# Side-chain replacements in a nanobody against a Fis family regulator

The starting design is a 124-residue nanobody modelled against a helical surface of its target, a Fis family transcriptional regulator from Burkholderiaceae. All structures and binding outcomes here are computed predictions, not measurements.

Target sequence: MPKAIRDALSLEYHLQLEALRAGAGSLTALRILLRVAMAAAMLRELGYGGQHLHASDEYERIAGDAYESGEEGRYGFDRAAFCAFAALVTDHDAQLETAPVRVIDIVARQLERPGTAQ

Starting design: EVQLVESGGGLVQPGGSLRLSCAASGFTFNILDNIGWVRRAPGKGEELVARVNLVLLSTSYADSVKGRFTISADISKNTAYLQMNSLRVEDTAVYYCAKQKRGLFSATYYFDYWGQGTLVTVSS

Predicted starting complex, target first:
Amino acid sequence: MPKAIRDALSLEYHLQLEALRAGAGSLTALRILLRVAMAAAMLRELGYGGQHLHASDEYERIAGDAYESGEEGRYGFDRAAFCAFAALVTDHDAQLETAPVRVIDIVARQLERPGTAQ
Amino acid sequence: EVQLVESGGGLVQPGGSLRLSCAASGFTFNILDNIGWVRRAPGKGEELVARVNLVLLSTSYADSVKGRFTISADISKNTAYLQMNSLRVEDTAVYYCAKQKRGLFSATYYFDYWGQGTLVTVSS
């Protein structure tokens, strides 16, 4: 993946993660990080990194708990949640650096493939 | 108590529109939820009409309703909607709102909560 695109994605993920650490995360932040969890799991299944990933249902549980604990559209991670998602983002950064662009594109297209109503 | 309550059904002429609502009480919709609308028509089994995944914001529709029906959810109002346009006589059914928790990583889906249903009658 071109470095500029990889760096822009990593910056977005880390900014959303820091907003959640500060208790100022949005619903979009939770959605972005869950999409990262899906992408990381798919890349691992294809043989590209992800050695330290938790089971997929663990990320779902953590994000669900954060959503239920949120107030007025603001969500936060406790220390354990932050550490889990920080490790996820770190592993995914390495996947984006090492996986072939064609494989990353396949994963991205599958995550963007809608059901989307017109 | 955990409940899904449908509303917005009624009698409408062919070509008309209705908007169904599904209000959750005793719990809030989670971003991990899939929300679906299922209908049961006389002489037919249950048909999954529409489904939305609240994480991906992706939707799917039965072929019989594509282009005419739109599913949506407003998480802040704890409510899901089915906008039904260009209604036909064959759309006559009891419409049920349903919710399932497993949406991101499961290859198999089933709904774990069901509403009581709202009747839609499309007739001249």
């Amino acid at each position: 993946m071109p470095k500029a695109i990889r760096d822009a994605l990593s910056l977005e993920y880390h900014l959303q993660l820091e907003a959640l650490r500060a208790g100022a995360g949005s619903l979009t932040a939770l959605r972005i990080l869950l999409r990262v969890a899906m992408a990381a799991a798919m890349l691992r299944e294809l043989g590209y990194g992800g050695q330290h990933l938790h089971a997929s249902d663990e990320y779902e549980r953590i994000a669900g708990d954060a959503y239920e604990s949120g107030e007025e559209g603001r969500y936060g991670f406790d220390r354990a949640a932050f550490c889990a998602f920080a490790a996820l983002v770190t592993d995914h950064d390495a996947q984006l650096e090492t996986a072939p662009v064609r494989v990353i594109d396949i994963v991205a297209r599958q995550l963007e493939r809608p059901g989307t109503a017109q | 108590e955990v409940q899904l309550v449908e509303s917005g059904g009624g009698l409408v002429q062919p070509g008309g529109s209705l908007r169904l609502s599904c209000a959750a009480s005793g719990f809030t919709f989670n971003i991990l939820d899939n929300i679906g609308w299922v209908r049961r028509a006389p002489g037919k089994g249950e048909e999954l009409v529409a489904r939305v995944n609240l994480v991906l914001l992706s939707t799917s529709y039965a072929d019989s309703v594509k282009g005419r029906f739109t599913i949506s959810a407003d998480i802040s109002k704890n409510t899901a909607y089915l906008q039904m346009n260009s209604l036909r006589v064959e759309d006559t059914a009891v419409y049920y709102c349903a919710k399932q928790k497993r949406g991101l990583f499961s290859a198999t889906y089933y709904f774990d909560y069901w509403g009581q249903g709202t009747l839609v009658t499309v007739s001249s």

Numbering is sequential along each chain and follows no antibody scheme. The binder's CDR1 loop lies against target Leu27, Leu34, Glu60, Tyr67 and Glu68. CDR2 hydrogen-bonds through its backbone to target Arg31 and Arg35, while CDR3 covers the area around Met38, Ser56 and Glu60. Each variant is built from, and compared with, the best design so far, called the incumbent.

## CDR1 and the CDR3 tip

The first variant changes binder asparagine 30 to tyrosine, removing a side chain that hydrogen-bonds to target Glu68. The modelled interaction gets much weaker, and Asn30 stays. The variant cannot be placed reliably on the target, so its contacts are unknown; the ring may be too large for this polar site.

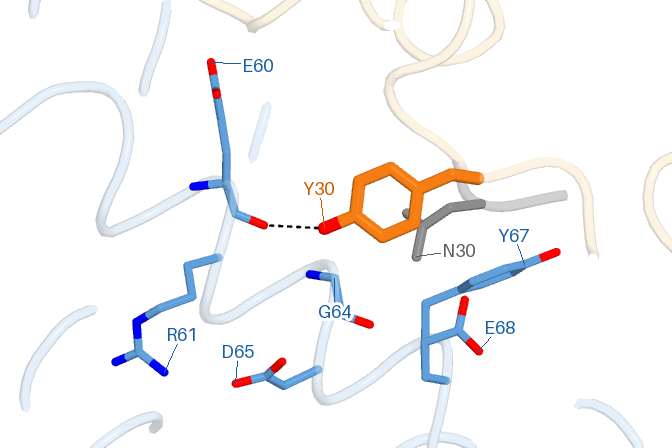
Asparagine 30 to tyrosine near target Tyr67 and Glu68, with the old side chain in gray, the new one in orange and target residues in blue. The close-ups each come from a single predicted structure, whose polar contacts are dashed; the discussion ignores those that don't recur across predictions.

In CDR3, the replacement of phenylalanine 105 to methionine removes a ring resting on target Met38, Ser56 and Glu60. It is predicted to be harmful and is dropped. No dependable binding geometry emerges, possibly because a flexible chain covers this patch less well than a flat ring.

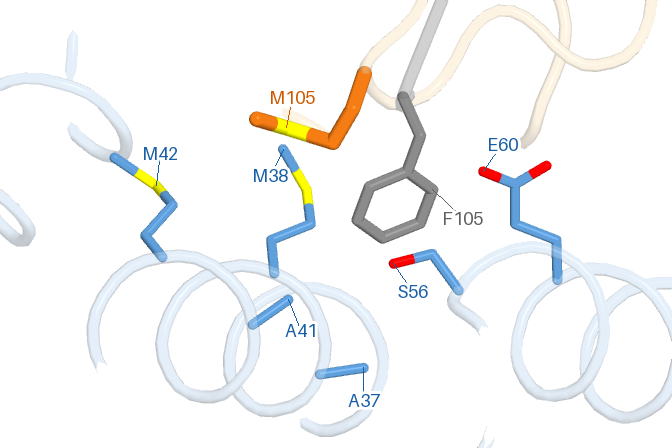
Phenylalanine 105 to methionine, with target Met38, Ser56 and Glu60.

Changing binder leucine 104 to glycine removes a side chain that meets target Leu34, Met38 and Glu60. This is computed to be favorable, and the variant becomes the incumbent. Gly104 only grazes Glu60, but binder Asn30 and Arg102 gain hydrogen bonds to the backbone of target Gly64, while CDR1 loses its bonds to Tyr67 and Glu68. A smaller, more flexible residue may let the loops settle differently.

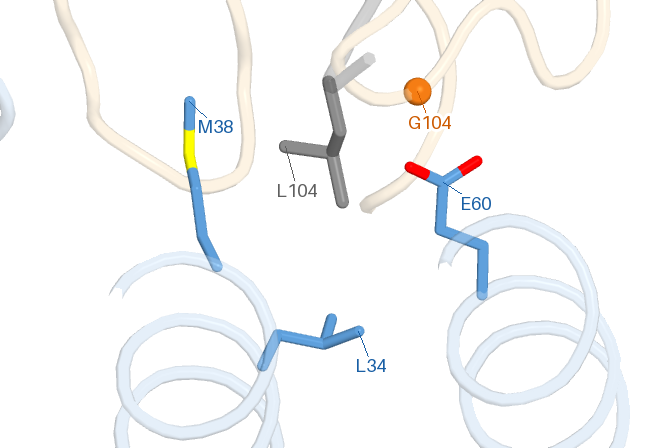
Leucine 104 to glycine, with target Leu34, Met38 and Glu60.

## CDR2 beside target Arg31

The next replacement is binder leucine 57 to threonine, at a position lying against target Arg31, Ala117 and Gln118. It is expected to reduce affinity sharply, so leucine is retained. The variant's placement is uncertain. A short polar branch may be a poor substitute for leucine along the hydrocarbon part of the arginine.

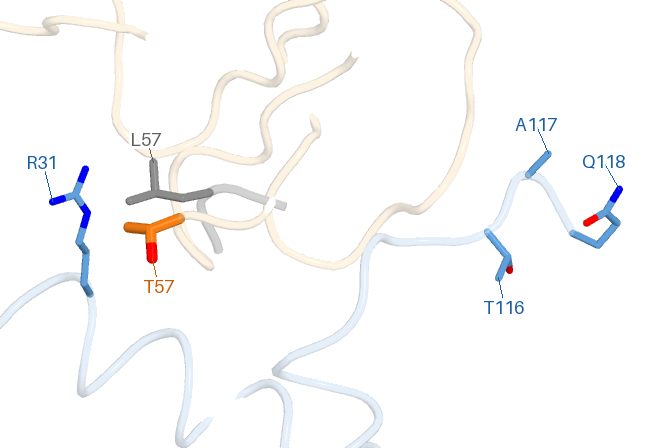
Leucine 57 to threonine, with target Arg31, Ala117 and Gln118.

## The acidic helix

Binder Arg102 forms salt bridges with target Asp65 and Glu68, and lies against Gly64, bonding to its backbone. With the change of arginine 102 to tyrosine, the modelled interaction gets far weaker, and the incumbent stands. The pose is unreliable, but a plausible cause is that tyrosine gives up the charge pairing while placing a rigid ring beside the helix.

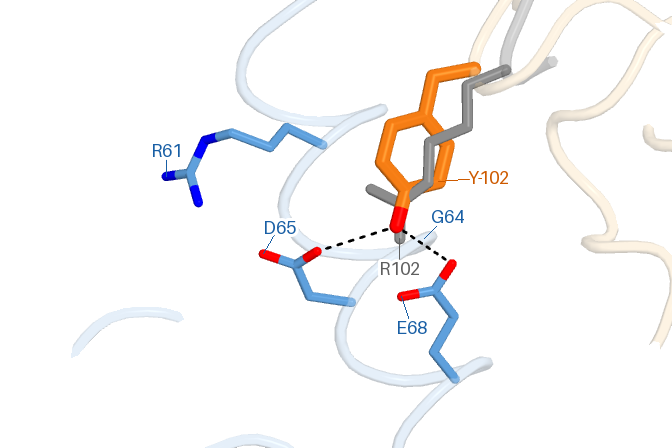
Arginine 102 to tyrosine, with target Gly64, Asp65 and Glu68.

Another variant combines arginine 102 to glycine with leucine 32 to valine, the latter at a CDR1 position touching target Glu60. The pair is predicted to be helpful and is carried forward. Val32 keeps that contact, and Gly102 only brushes Glu60. The backbone bond to Glu60 passes from binder Phe105 to Gly104, and Asn30 regains its bond to target Glu68. Loop flexibility may compensate for the lost salt bridges, although neither replacement can be credited alone.

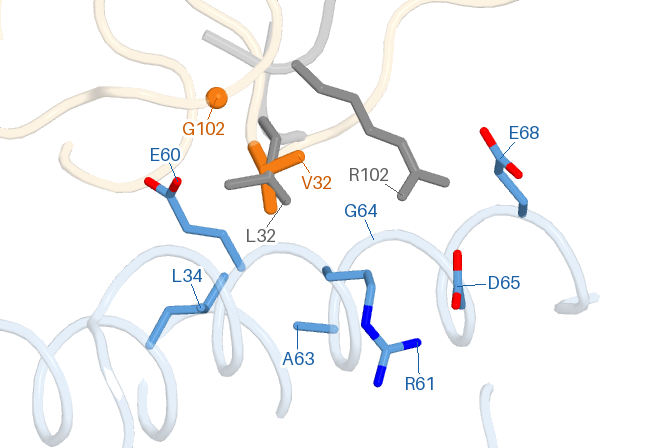
Arginine 102 to glycine and leucine 32 to valine, with target Glu60, Gly64, Asp65 and Glu68.

## Nonpolar contacts across the loops

Serine 58 to isoleucine alters a CDR2 residue in faint contact with the target's C-terminal stretch around Pro114. The replacement is predicted to be harmless but offers no clear gain, so serine stays. Ile58 reaches target Leu111 and the Val55 backbone bonds to target Arg31, while binder Leu56 loses its bond to Arg35 and Leu57 its contact with Arg31. These changes may cancel out.

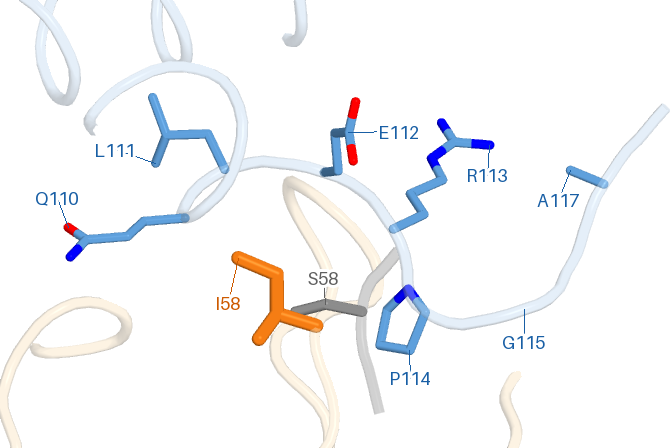
Serine 58 to isoleucine, with target Leu111, Arg113 and Pro114.

In CDR1, valine 32 to isoleucine enlarges a side chain resting on target Glu60. Predicted affinity is essentially unchanged, and the incumbent keeps valine. Isoleucine also reaches target Gly64, which suggests there is room for the extra carbon but little reward for it.

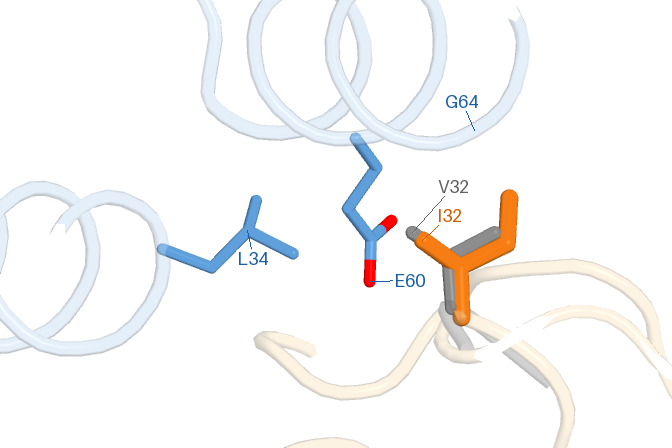
Valine 32 to isoleucine, with target Leu34, Glu60 and Gly64.

Binder phenylalanine 105 to aspartate puts a charge where the ring now covers target Met38 and Ser56. The change is computed to be unfavorable and is discarded. Asp105 holds no lasting contact, and binder Gly104 loses its backbone bond to target Glu60. Lost nonpolar surface and repulsion from that glutamate are both plausible causes.

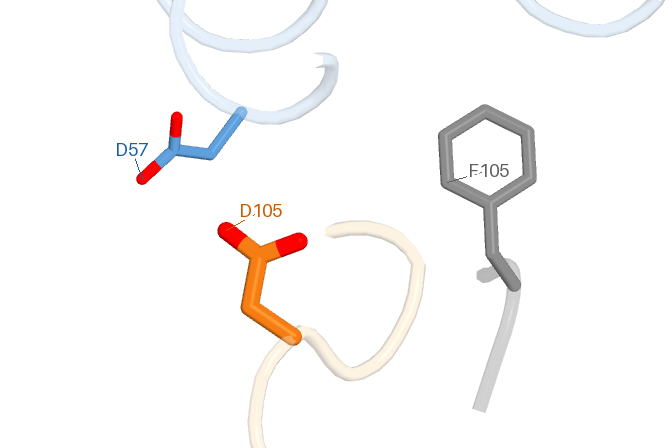
Phenylalanine 105 to aspartate near target Asp57, with the old binder laid onto the new pose.

The next variant pairs binder isoleucine 31 to tyrosine with leucine 54 to threonine. Ile31 nestles among target Leu27, Leu30, Leu34 and Tyr67, while Leu54 bonds through its backbone to target Arg31. The pair is expected to reduce affinity, and neither replacement is kept. The binder adopts a different pose in which neither new residue stays in contact. Either replacement could be responsible.

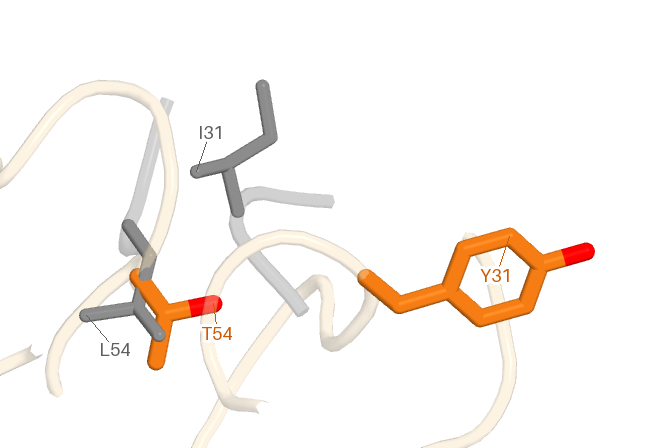
Isoleucine 31 to tyrosine and leucine 54 to threonine, with the old binder laid onto the new pose and no target residue near enough to draw.

Binder isoleucine 31 to tryptophan, made alone, changes the residue in that same cluster of target leucines and Tyr67. The modelled interaction gets weaker, so Ile31 remains. The pose again differs, leaving Trp31 without a stable partner. The site probably accommodates a compact aliphatic group better than a large ring, which would also fit the tyrosine variant.

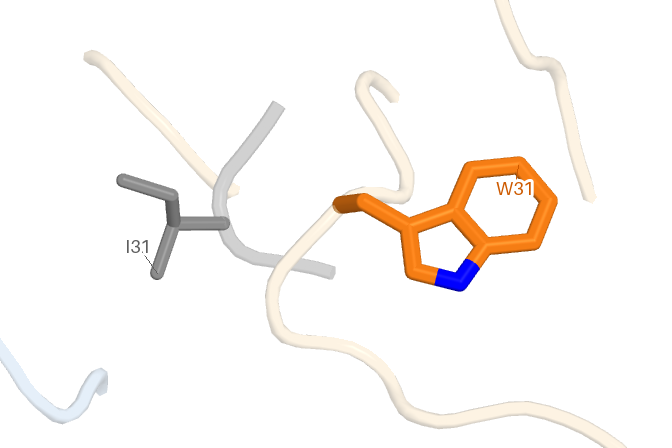
Isoleucine 31 to tryptophan, with the old binder laid onto the new pose and no target residue near enough to draw.

## CDR2 and the surface around target Met38

Asparagine 53 to tyrosine replaces a binder residue with no consistent target contact. It is expected to enhance affinity and joins the incumbent. Tyr53 lies against target Met38 and hydrogen-bonds to Glu60, so its ring and hydroxyl appear to suit a mixed nonpolar and acidic site. Elsewhere, binder Val55 engages target Arg31 and binder Lys101 forms a salt bridge with Glu68. The Leu56 backbone bond and the contacts of binder Leu57 and Ile75 with Arg31 and Tyr67, respectively, are lost.

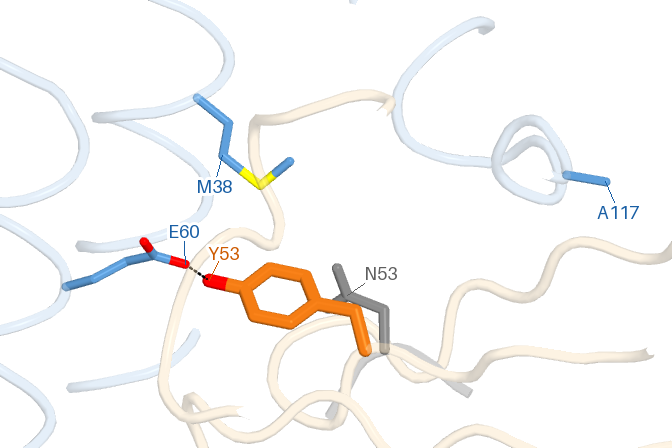
Asparagine 53 to tyrosine, with target Met38, Glu60 and Ala117.

Binder serine 58 to isoleucine now recurs, with the serine only skimming target Arg113. This time it is predicted to be helpful and is kept. Ile58 rests on target Met38, and binder Tyr53 adds close contact with Glu60. Tyr53 is the only sequence difference from the earlier attempt, so it probably positions the loop where isoleucine can reach the methionine.

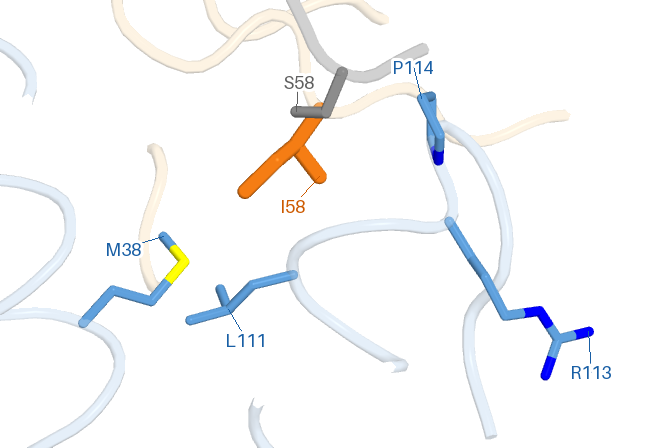
Serine 58 to isoleucine, with target Met38, Leu111 and Arg113.

Valine 32 to threonine and isoleucine 58 to asparagine together make two binder positions polar. Val32 touches target Glu60 and Gly64, and Ile58 touches Met38. The combination is computed to be unfavorable, leaving the incumbent in place. Thr32 retains only Glu60, and Asn58 has no persistent contact. Reduced nonpolar packing is a likely cause, though the effects cannot be separated.

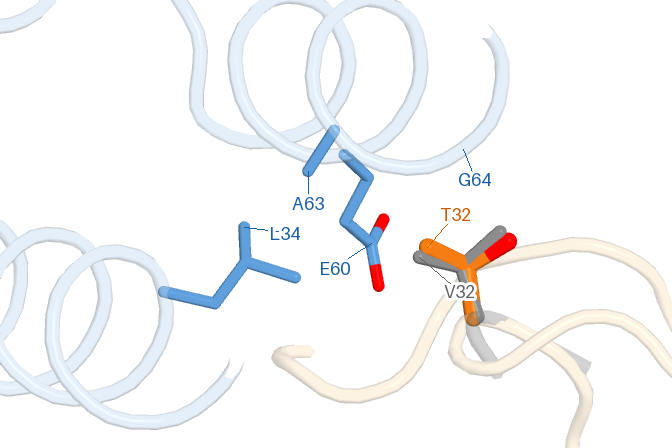
Valine 32 to threonine, with target Leu34, Glu60 and Gly64.

## CDR3 beside target Glu68

Changing binder lysine 101 to tyrosine removes the salt bridge to target Glu68. The modelled interaction gets stronger, and the variant becomes the incumbent. Tyr101 makes only glancing contact with target Glu60, Arg61, Gly64 and Asp65, so the contacts do not explain the gain.

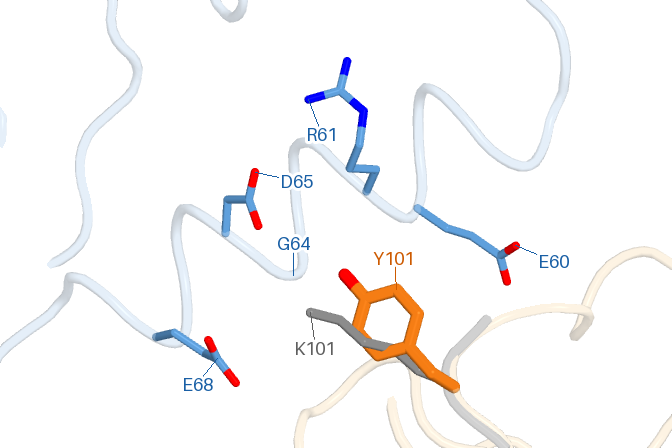
Lysine 101 to tyrosine, with target Glu60, Arg61, Gly64, Asp65 and Glu68.

## The whole interface

This incumbent is the best design overall, and its modelled interaction is much stronger than that of the starting design. It carries Val32, Tyr53, Ile58, Tyr101, Gly102 and Gly104, and its interface is predicted with confidence.

Final design: EVQLVESGGGLVQPGGSLRLSCAASGFTFNIVDNIGWVRRAPGKGEELVARVYLVLLITSYADSVKGRFTISADISKNTAYLQMNSLRVEDTAVYYCAKQYGGGFSATYYFDYWGQGTLVTVSS

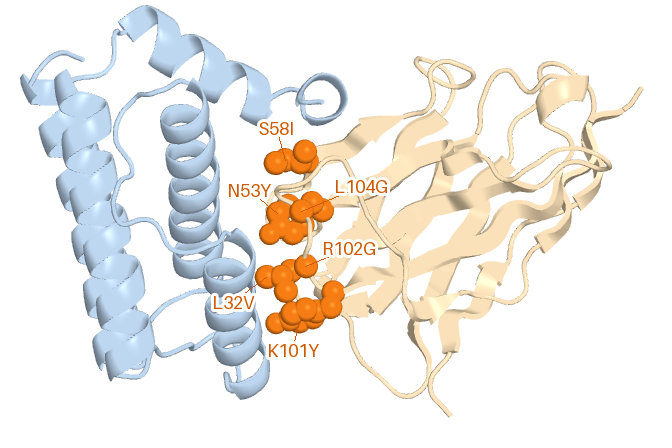
The final complex, with the target in pale blue, the binder in pale orange and side chains that differ from the start as orange spheres.

Against this target, the predictions favor compact aliphatic side chains in CDR1: isoleucine at binder position 31 against target Leu27, Leu30 and Tyr67, and valine or isoleucine at 32. Around target Met38, they favor binder Phe105 and Tyr53, with Ile58 helping once Tyr53 is present. Binder Val55 and Leu56 extend this nonpolar surface, although neither is varied.

The modelled polar contacts rely heavily on backbone atoms. Binder positions 54 and 55 bond to target Arg31, binder Gly103 and Gly104 join Tyr53 in bonding to Glu60, and binder Asn30 bonds to the backbone of Gly64. In CDR3, the predictions favor glycine at 104, glycine at 102 together with Val32, and tyrosine at 101; salt bridges from 101 and 102 appear dispensable.

They disfavor large rings at binder positions 30, 31 and 102, methionine or aspartate at 105, polar residues at 32 and 58 together, and threonine in place of Leu57.